# Designing a minibinder for a greasy groove with a charged rim

The target is a phosphohydrolase from Actinomycetes, and the binder is an 87-residue helical minibinder. The site poses a mixed chemical problem. Its middle is a hydrophobic patch on target helices, lined by Leu47, Val80, Ala83, Leu84, Tyr86, Val135 and Leu139. Around that patch sit charged residues of both signs, including Arg46, Glu79, Arg103 and Arg138. To one side runs a loop, Ser91 to Ala97, offering exposed backbone and the acidic Glu96. A binder must bury grease in the middle while satisfying polar groups at the edge.

Each round tested one or more swaps on the incumbent, the best design so far, and a swap was kept only if the new design ranked better. Every structure and every verdict on binding here was computed; none was measured in a laboratory.

Target sequence: MSGNLGAPQVAAASLHDIGYAPALAHTGFHPLDGARWLQDQGVEERLVCLVAHHTAALVEAQRRGLRAELEEFCFEDSEVTDALWYADLTSSPIGEAVDVDTRLGEILVRYGPGTVVFDSITQARPGLEAAVRRVEGRLAALNRR

Starting binder, the first incumbent: MVKEFIEFIKEQLNKYGDEDSKEQLKKYVKVYEATGSSDSIILGLILFLFFSKVLSKKFKKKISKKKLDEIFEEMLKLFSKLIKENK

A model of the two together, with the target as the first chain:
Amino acid sequence: MSGNLGAPQVAAASLHDIGYAPALAHTGFHPLDGARWLQDQGVEERLVCLVAHHTAALVEAQRRGLRAELEEFCFEDSEVTDALWYADLTSSPIGEAVDVDTRLGEILVRYGPGTVVFDSITQARPGLEAAVRRVEGRLAALNRR
Amino acid sequence: MVKEFIEFIKEQLNKYGDEDSKEQLKKYVKVYEATGSSDSIILGLILFLFFSKVLSKKFKKKISKKKLDEIFEEMLKLFSKLIKENK
């Protein structure tokens, strides 16, 4: 066994969704499981909190009965949060660049009506779209410089 | 520190990546710049999330498991170094 049992297993389980790693899946809700793992590794609290709340995770946490657990991590309402959500929403599950509408449509088709993920994305969609619009506005402003 | 992380990602994309992934890297650097943040660890996080997906989904199909694991381990080492030095 390697001295750090987390690194090779995390690499094998796809690190962009760190909470999906089988060895780390305590609740099965990857924003929470990922944030807890980072916290245990001594990662700085702001970064842990940003991971915990990525892509409106609180909406899904509520539907899973994990709201109180996720709220143990502070939510940051900032340009940084918008950027992280944008990055997650503009990359497809296979790593291809994708626009937000296509990404959200793929999620809704994959999970189907009545599932926790479908209902969570439907509820979160106005907030997700607003975050994306803010990032696009900031990018447009940056390009005029 | 974040420069070393970015250069590592660029090197891997030049070797095994595609034009879509290279364009995504450029985009996410600009997305970070647009936040107005001076905290380079935020850029590190954005790129870590981006590149983890590229490794797990695109590189996995192109290179051996051994090479993939080596790239993952180096990425984790550089990211860990970045977050510890800002603590």

## Round 1: p.Thr35Ser

Thr35 sits on the binder's helix 2, where it packed against Glu79 and Val80 of the target. The swap to serine kept the hydroxyl but removed a methyl group. It was predicted to destabilize the complex, and the incumbent stayed. Ser35 still met Glu79 but no longer packed on Val80. Losing that methyl's hydrophobic contact is the likely reason.

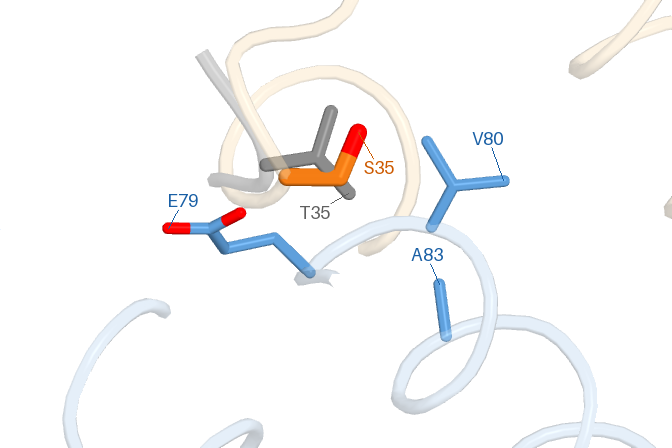
Close-up of p.Thr35Ser, with the old side chain in gray, the new one in orange and target residues Glu79, Val80 and Ala83 in blue. Throughout, dashed lines are the polar contacts of just the one model drawn; some don't hold up in repeat predictions, and the text doesn't count them.

## Round 2: p.Thr35Asn

The same threonine, with the same contacts to Glu79 and Val80, was next exchanged for asparagine, which is larger and more polar. Computed binding went down by a wide margin, so Thr35 remained. The model could not place Asn35 reliably, and no contacts can be read from it. An amide is probably a poor substitute for a methyl group beside Val80.

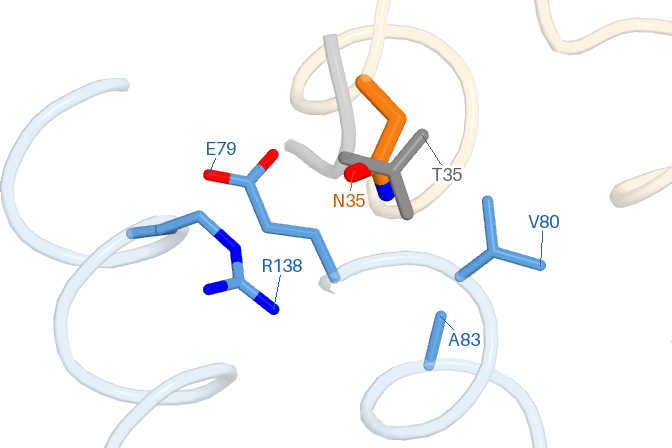
Close-up of p.Thr35Asn near target residues Glu79, Val80, Ala83 and Arg138.

## Round 3: p.Asp20Gln

Asp20, at the loop-facing part of helix 2, had a mixed role: its side chain hydrogen-bonded to the backbone of target Ala97, yet its negative charge lay close to that of Glu96. Glutamine is neutral and longer. The swap was predicted to be neutral and was not carried forward. Gln20 packed on Glu96 but lost the hydrogen bond to Ala97. Relief from the like charges may have offset that loss.

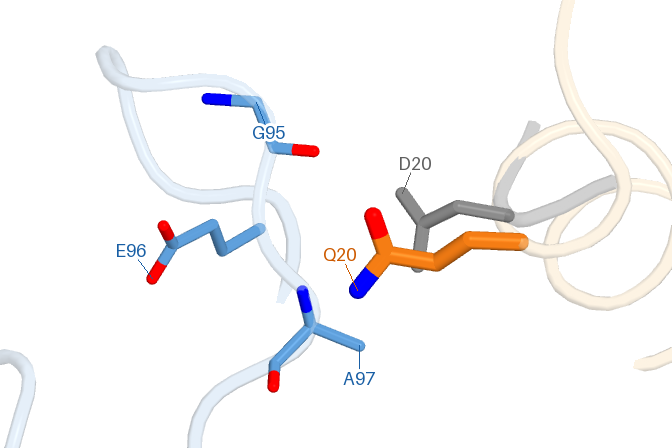
Close-up of p.Asp20Gln beside target residues Gly95, Glu96 and Ala97.

## Round 4: p.Asp20Ala/p.Ser52Val/p.Ile83Val

Here Asp20, with its Ala97 hydrogen bond and its proximity to Glu96, became alanine. On helix 3, Ser52 had packed on target Leu15; on helix 4, Ile83 had packed on Leu47. Both became valine. The triple swap scored far below the incumbent and was dropped.

The binder shifted on the target. Ala20 made no lasting contact, Val52 met Ser14, and Val83 met Glu44. Elsewhere, Tyr28 lost its packing on Tyr86, and Thr35 its packing on Val80. Such losses of hydrophobic contact could explain the drop, but the three swaps cannot be separated.

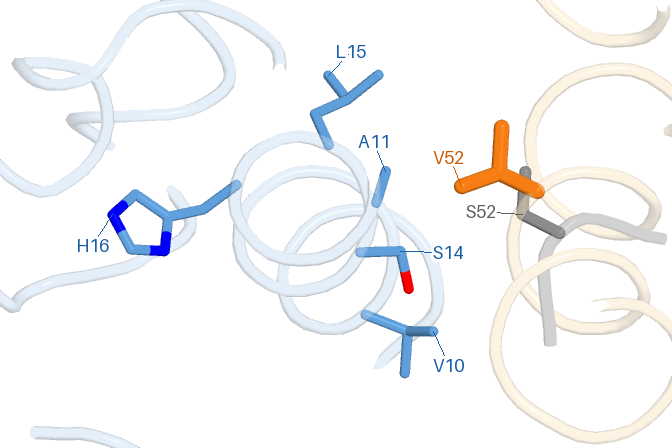
Close-up of p.Ser52Val, one of the three swaps, near target residues Val10, Ala11, Ser14, Leu15 and His16.

## Round 5: p.Asp18Tyr

Asp18 lies in the loop before helix 2, and its only notable interaction was an unfavorable one, its negative charge close to that of Glu96. Tyrosine removed the charge and added an aromatic ring. In silico, the result matched the incumbent, which was retained. Tyr18 found no stable partner on the target, while binder Gln24 lost its hydrogen bond to the backbone of Gly95. Removing the repulsion may simply have been balanced by losses nearby.

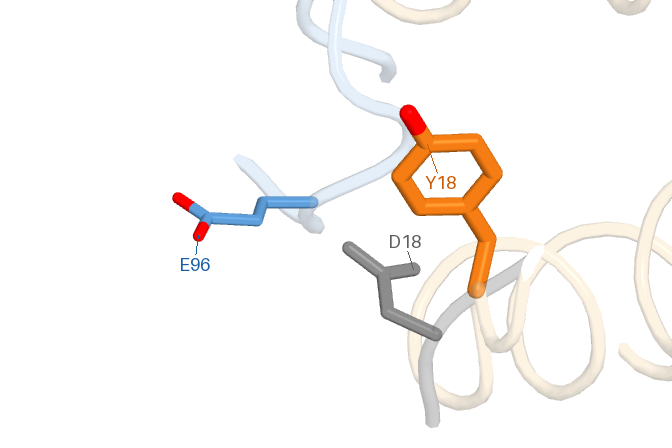
Close-up of p.Asp18Tyr facing target residue Glu96.

## Round 6: p.Met75Phe

Met75, on helix 4, had no consistent contact with the target. Phenylalanine replaced its flexible chain with a rigid aromatic ring. This swap was predicted to be beneficial, and Phe75 joined the incumbent. Yet Phe75 made no lasting target contact either, and Lys53 lost its packing on Gly95. The interface contacts do not explain the gain.

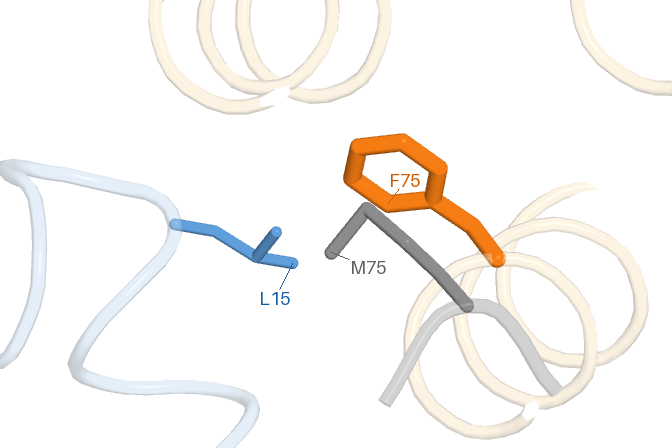
Close-up of p.Met75Phe, with target residue Leu15 drawn nearby.

## Round 7: p.Phe72Tyr

One turn back along helix 4, Phe72 packed on target Leu15. Tyrosine kept the ring and added a hydroxyl. The variant scored level with the incumbent, so Phe72 stayed. Tyr72 no longer held a steady contact with Leu15, perhaps because the added hydroxyl is less at home beside a greasy side chain. That loss evidently cost little overall.

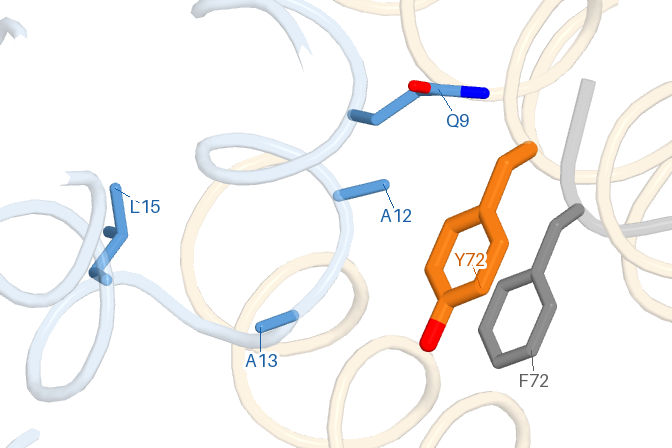
Close-up of p.Phe72Tyr near target residues Gln9, Ala12, Ala13 and Leu15.

## Round 8: p.Gln24Leu/p.Ile63Val/p.Lys65Glu

On helix 2, Gln24 packed on target Ala97, and its side chain hydrogen-bonded to the backbone of Gly95. Ile63, in a loop, and Lys65, on helix 4, had no steady target contacts. Together, the three swaps underperformed the incumbent in silico and were rejected.

Leu24 packed on Glu96 and Ala97 but could not hydrogen-bond to Gly95, and Val63 and Glu65 stayed clear of the target. The missing hydrogen bond is a plausible cause, though this round alone cannot prove it.

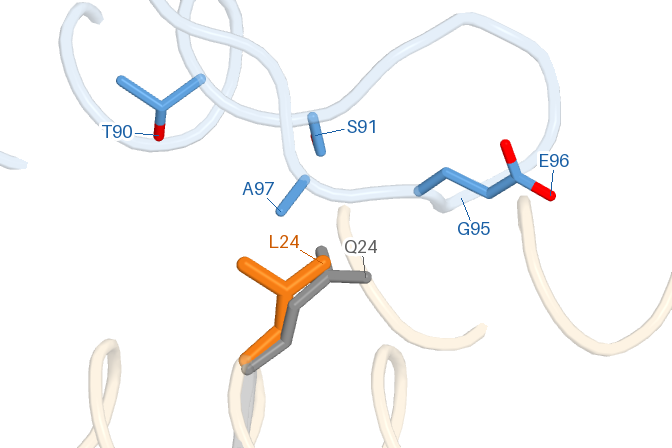
Close-up of p.Gln24Leu, one of the three swaps, near target residues Thr90, Ser91, Gly95, Glu96 and Ala97.

## Round 9: p.Glu33Ile/p.Val54His/p.Leu76Gln

Glu33 on helix 2 only grazed target Leu142, and Val54 on helix 3 only grazed Gly95. Leu76 on helix 4 packed on Ala11. The combination was predicted to be neutral, leaving the incumbent unchanged. Ile33 now packed on Leu142 and His54 on Gly95, whereas Gln76 lost Ala11. Lys58 also gave up its hydrogen bond to the backbone of Gly95. Gains and losses may have canceled out, but their shares are unknown.

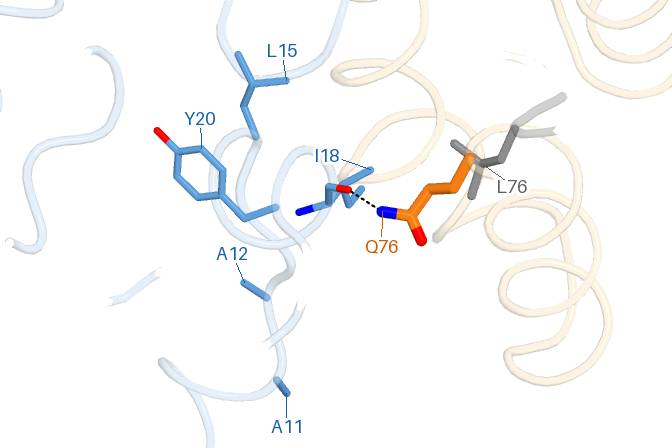
Close-up of p.Leu76Gln, one of the three swaps, near target residues Ala11, Ala12, Leu15, Ile18 and Tyr20.

## Round 10: p.Val31Tyr

Val31 sits at the heart of helix 2's contact surface, packing on Ala83, Tyr86, Val135 and Leu139 of the target. Tyrosine is far larger and carries a hydroxyl. The swap was predicted to destabilize the complex severely, and valine remained. No trustworthy position emerged for Tyr31. The likeliest problem is size, since valine already touched four target residues there.

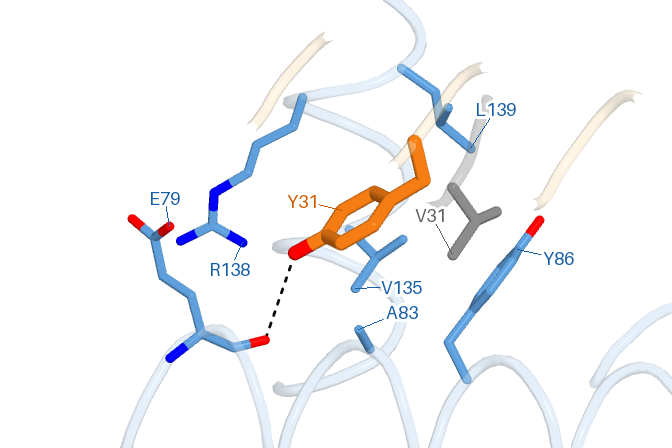
Close-up of p.Val31Tyr among target residues Glu79, Ala83, Tyr86, Val135, Arg138 and Leu139.

## Round 11: p.Val31Ile/p.Ala34Ser/p.Phe48Ile

This round combined a modest enlargement of Val31, with its four hydrophobic-patch contacts, and two other changes. Ala34, also on helix 2, packed on Arg138; Phe48, on helix 3, packed on Ser14, Leu15 and Ile18. The trio fell far below the incumbent and was discarded.

Ile31 kept all four of valine's contacts, and Ser34 touched Arg138 and Leu142. Ile48 kept only Leu15. The smaller contact area of Ile48 may have contributed, but no single swap can be blamed.

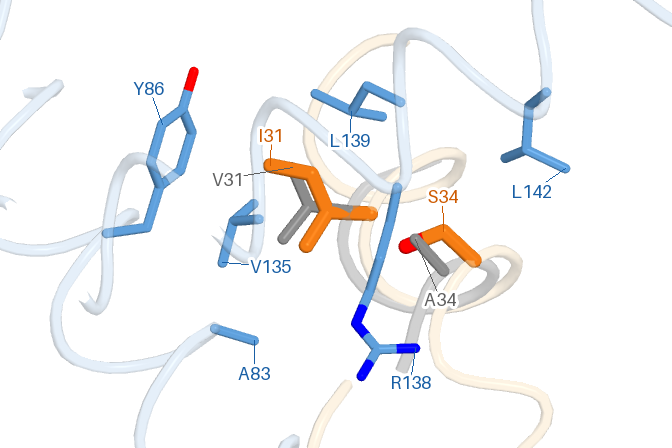
Close-up of p.Val31Ile/p.Ala34Ser near target residues Ala83, Tyr86, Val135, Arg138, Leu139 and Leu142.

## Round 12: p.Leu76Ile

Leu76, on helix 4, packed on target Ala11. Isoleucine has the same size and greasiness but a different branching pattern. Computed binding was essentially unchanged, and leucine was kept. Ile76 held no steady contact with the target, so the Ala11 contact was probably worth little in this model.

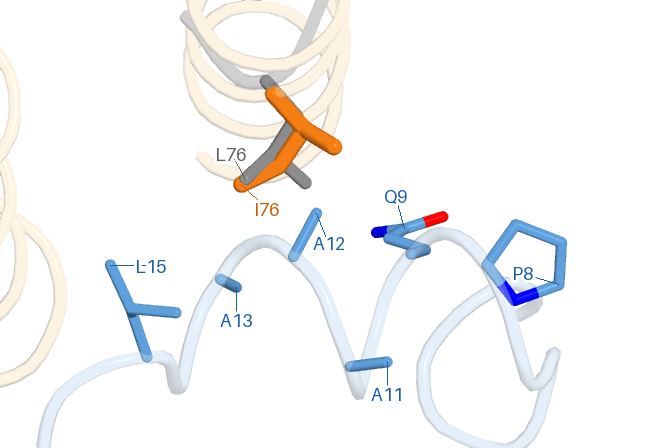
Close-up of p.Leu76Ile near target residues Pro8, Gln9, Ala11, Ala12, Ala13 and Leu15.

## Round 13: p.Leu76Phe

The same leucine, again starting from its contact with Ala11, was enlarged to phenylalanine. This too scored about even with the incumbent and was not adopted. Phe76 left Ala11 and came only marginally near Tyr20 and Trp37. The extra aromatic bulk seems to have found no firm partner.

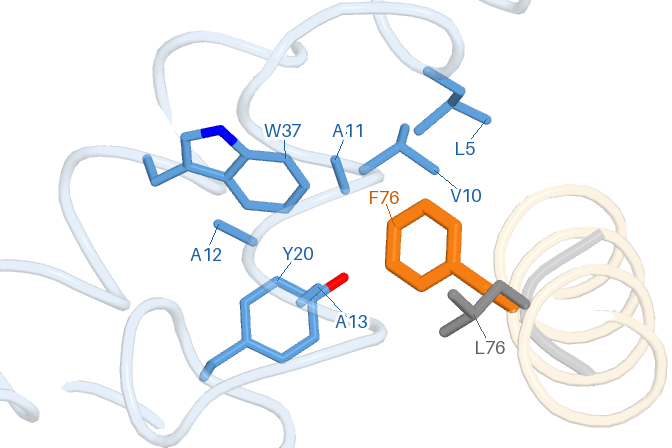
Close-up of p.Leu76Phe near target residues including Ala11, Tyr20 and Trp37.

## Round 14: p.Lys53Leu/p.Lys57Phe/p.Ile83Val

On helix 3, the side chain of Lys53 hydrogen-bonded to the backbone of target Ser91, although its positive charge lay near Arg103. Lys57 packed on Ile94, and Ile83 on helix 4 packed on Val43 and Leu47. Replacing all three was predicted to be strongly deleterious, and the incumbent held.

Leu53 still packed on Ser91, Phe57 moved to Pro93, and Val83 kept Val43 but lost Leu47. Leucine cannot replace lysine's hydrogen bond, which may be part of the cause; the round does not isolate it.

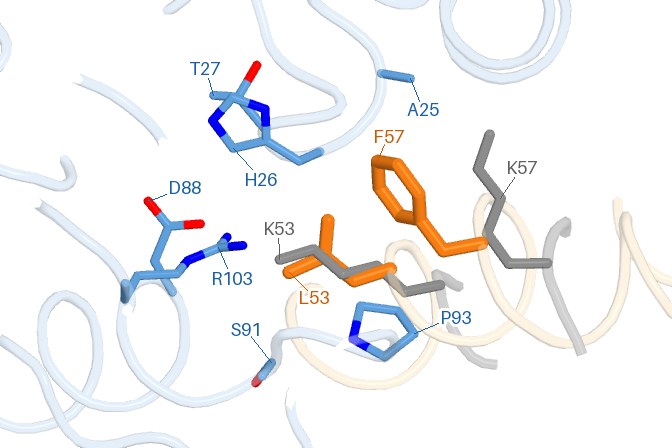
Close-up of p.Lys53Leu/p.Lys57Phe near target residues including Asp88, Ser91, Pro93 and Arg103.

## Round 15: p.Glu33Val/p.Leu68Ala/p.Phe72Leu

Glu33 only skimmed target Leu142, Leu68 on helix 4 had no steady target contact, and Phe72 packed on Leu15. The three swaps together outperformed the incumbent in silico, and all three were carried forward. Val33 packed on Leu142, while Ala68 and Leu72 made no lasting target contacts. A greasy valine should suit Leu142 better than a charged glutamate, but the gain belongs to the trio, not demonstrably to Val33.

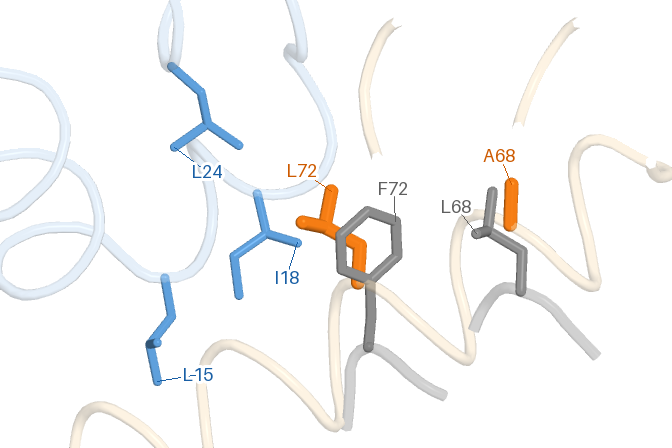
Close-up of p.Leu68Ala/p.Phe72Leu near target residues Leu15, Ile18 and Leu24.

## Round 16: p.Gln24Leu

Gln24 was swapped alone, on the updated incumbent. As before, it packed on Ala97 and hydrogen-bonded through its side chain to the backbone of Gly95. Leucine was predicted to be deleterious, so Gln24 stayed. Leu24 packed on Glu96 and Ala97 without the hydrogen bond. Extra hydrophobic contact apparently did not repay the lost polar one.

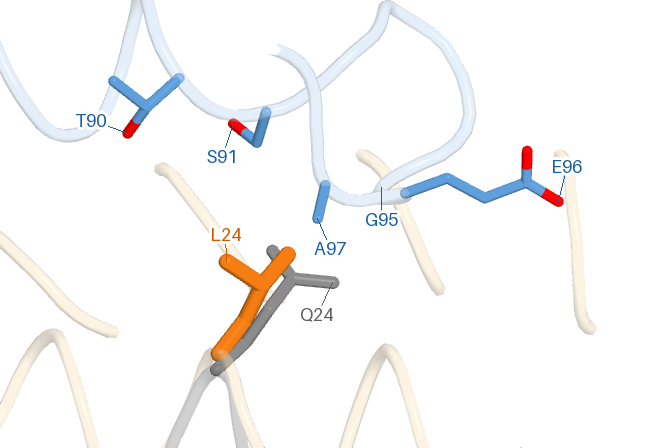
Close-up of p.Gln24Leu on the updated incumbent, near target residues Thr90, Ser91, Gly95, Glu96 and Ala97.

## Round 17: p.Gln24Leu/p.Thr35Ile/p.Lys65Glu

Gln24, with its Gly95 and Ala97 contacts, was changed alongside Thr35, which packed on Glu79 and Val80, and Lys65, which had no steady target contact. The combination scored below the incumbent and went no further. Ile35 reached Glu79, Val80, Ala83 and Arg138, but Leu24 again lacked the hydrogen bond to Gly95, and Glu65 touched nothing. That missing bond may again have weighed more than added grease, though Ile35 was not tested alone.

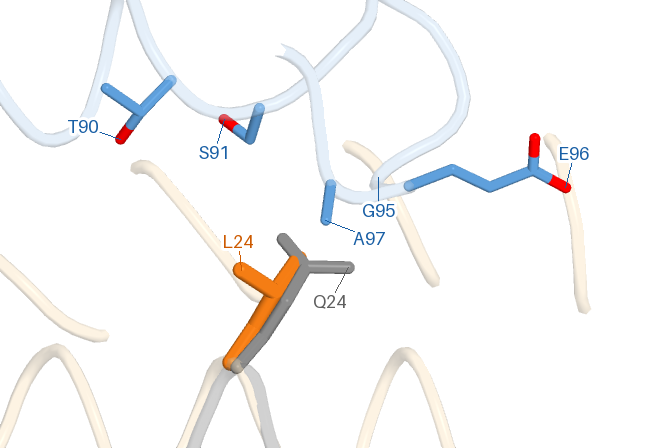
Close-up of p.Gln24Leu, one of the three swaps, near target residues Thr90, Ser91, Gly95, Glu96 and Ala97.

## Round 18: p.Asp20Ala/p.Ile46Leu/p.Lys65Glu

Asp20 still hydrogen-bonded to the backbone of Ala97 near the like-charged Glu96. Ile46, on helix 3, brushed Ala83, Leu84 and Ala87; Lys65 had no steady target contact. With all three changed, computed binding went down, and the incumbent was kept. Leu46 packed more firmly on Ala83 and Leu84, but Ala20 and Glu65 made no steady contacts. Gln24 and Lys58 both lost hydrogen bonds to the backbone of Gly95, and this polar loss may have outweighed Leu46's gain.

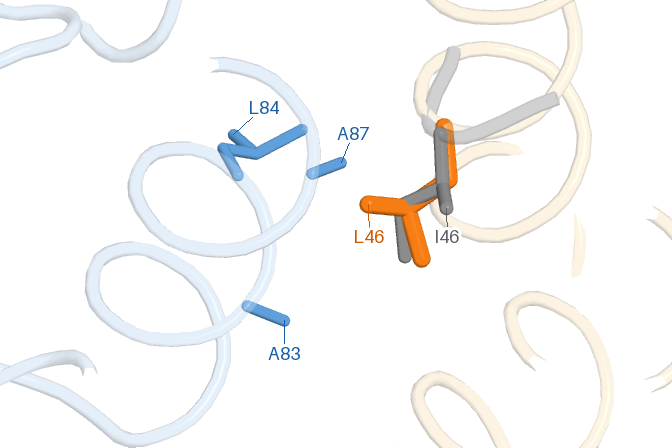
Close-up of p.Ile46Leu, one of the three swaps, near target residues Ala83, Leu84 and Ala87.

## Round 19: p.Asp20His/p.Ala34Gln/p.Leu49Tyr

Asp20 kept the contacts described above, Ala34 packed on Arg138, and Leu49 on helix 3 lightly touched Leu84, Ala87 and Asp88. All three received larger side chains. The triple swap was predicted to be heavily destabilizing and was rejected. None of the new residues could be positioned with confidence. Added bulk may have been hard to fit, but the culprit cannot be identified.

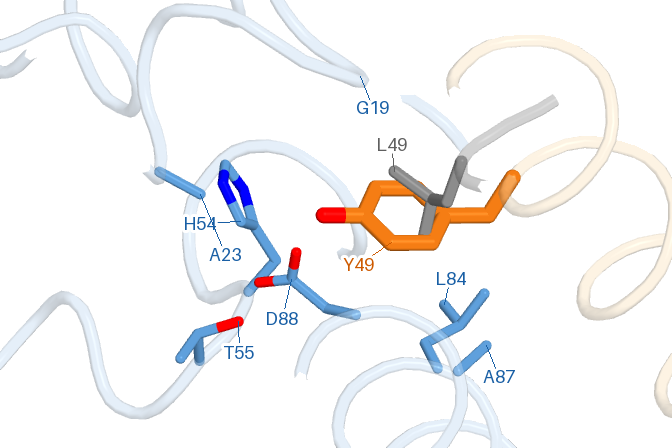
Close-up of p.Leu49Tyr, one of the three swaps, near target residues including Leu84, Ala87 and Asp88.

## The best design

The overall best was the incumbent established in Round 15. It combines p.Glu33Val/p.Leu68Ala/p.Phe72Leu/p.Met75Phe and scores far above the starting design in silico.

Final binder sequence: MVKEFIEFIKEQLNKYGDEDSKEQLKKYVKVYVATGSSDSIILGLILFLFFSKVLSKKFKKKISKKKADEILEEFLKLFSKLIKENK

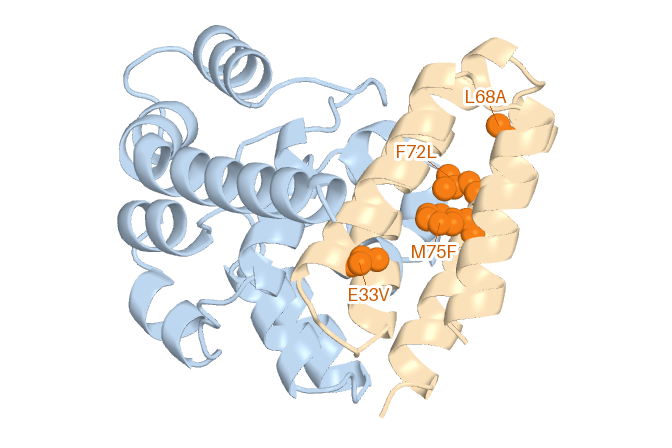
The whole final complex, with the target in pale blue, the binder in pale orange and the side chains that differ from the start as orange spheres.

## What this target wants from a binder

The predictions favor a compact, greasy center. Val31 fills the space among Ala83, Tyr86, Val135 and Leu139; tyrosine there was strongly disfavored, and isoleucine appeared only in a failed combination. Thr35 should keep its methyl beside Val80, since serine was worse and asparagine much worse. Leu45, packing on Leu47, Val51 and Leu84, and Tyr28, packing on Tyr86 and Ala87, also look central, though neither was tested.

At the loop, the predictions favor side chains that can hydrogen-bond to exposed backbone. Gln24 is the clearest case: leucine lost the bond to Gly95 and scored worse, alone and in combinations. Lys53 and Lys58 offer similar bonds, and Lys58 also pairs its charge with Glu96. Replacing Lys53 with leucine failed only alongside other swaps, so its own weight is uncertain. Asp20 tolerated glutamine, while alanine and histidine appeared only in losing combinations.

Position 33 can take a greasy residue against Leu142, with its benefit unproven in isolation. Position 76 accepted isoleucine and phenylalanine without change. Phenylalanine at position 75 helped for reasons the contacts do not reveal. What to avoid, by these predictions, is bulk at position 31, a lost methyl at position 35, and grease at position 24 in place of a hydrogen bond.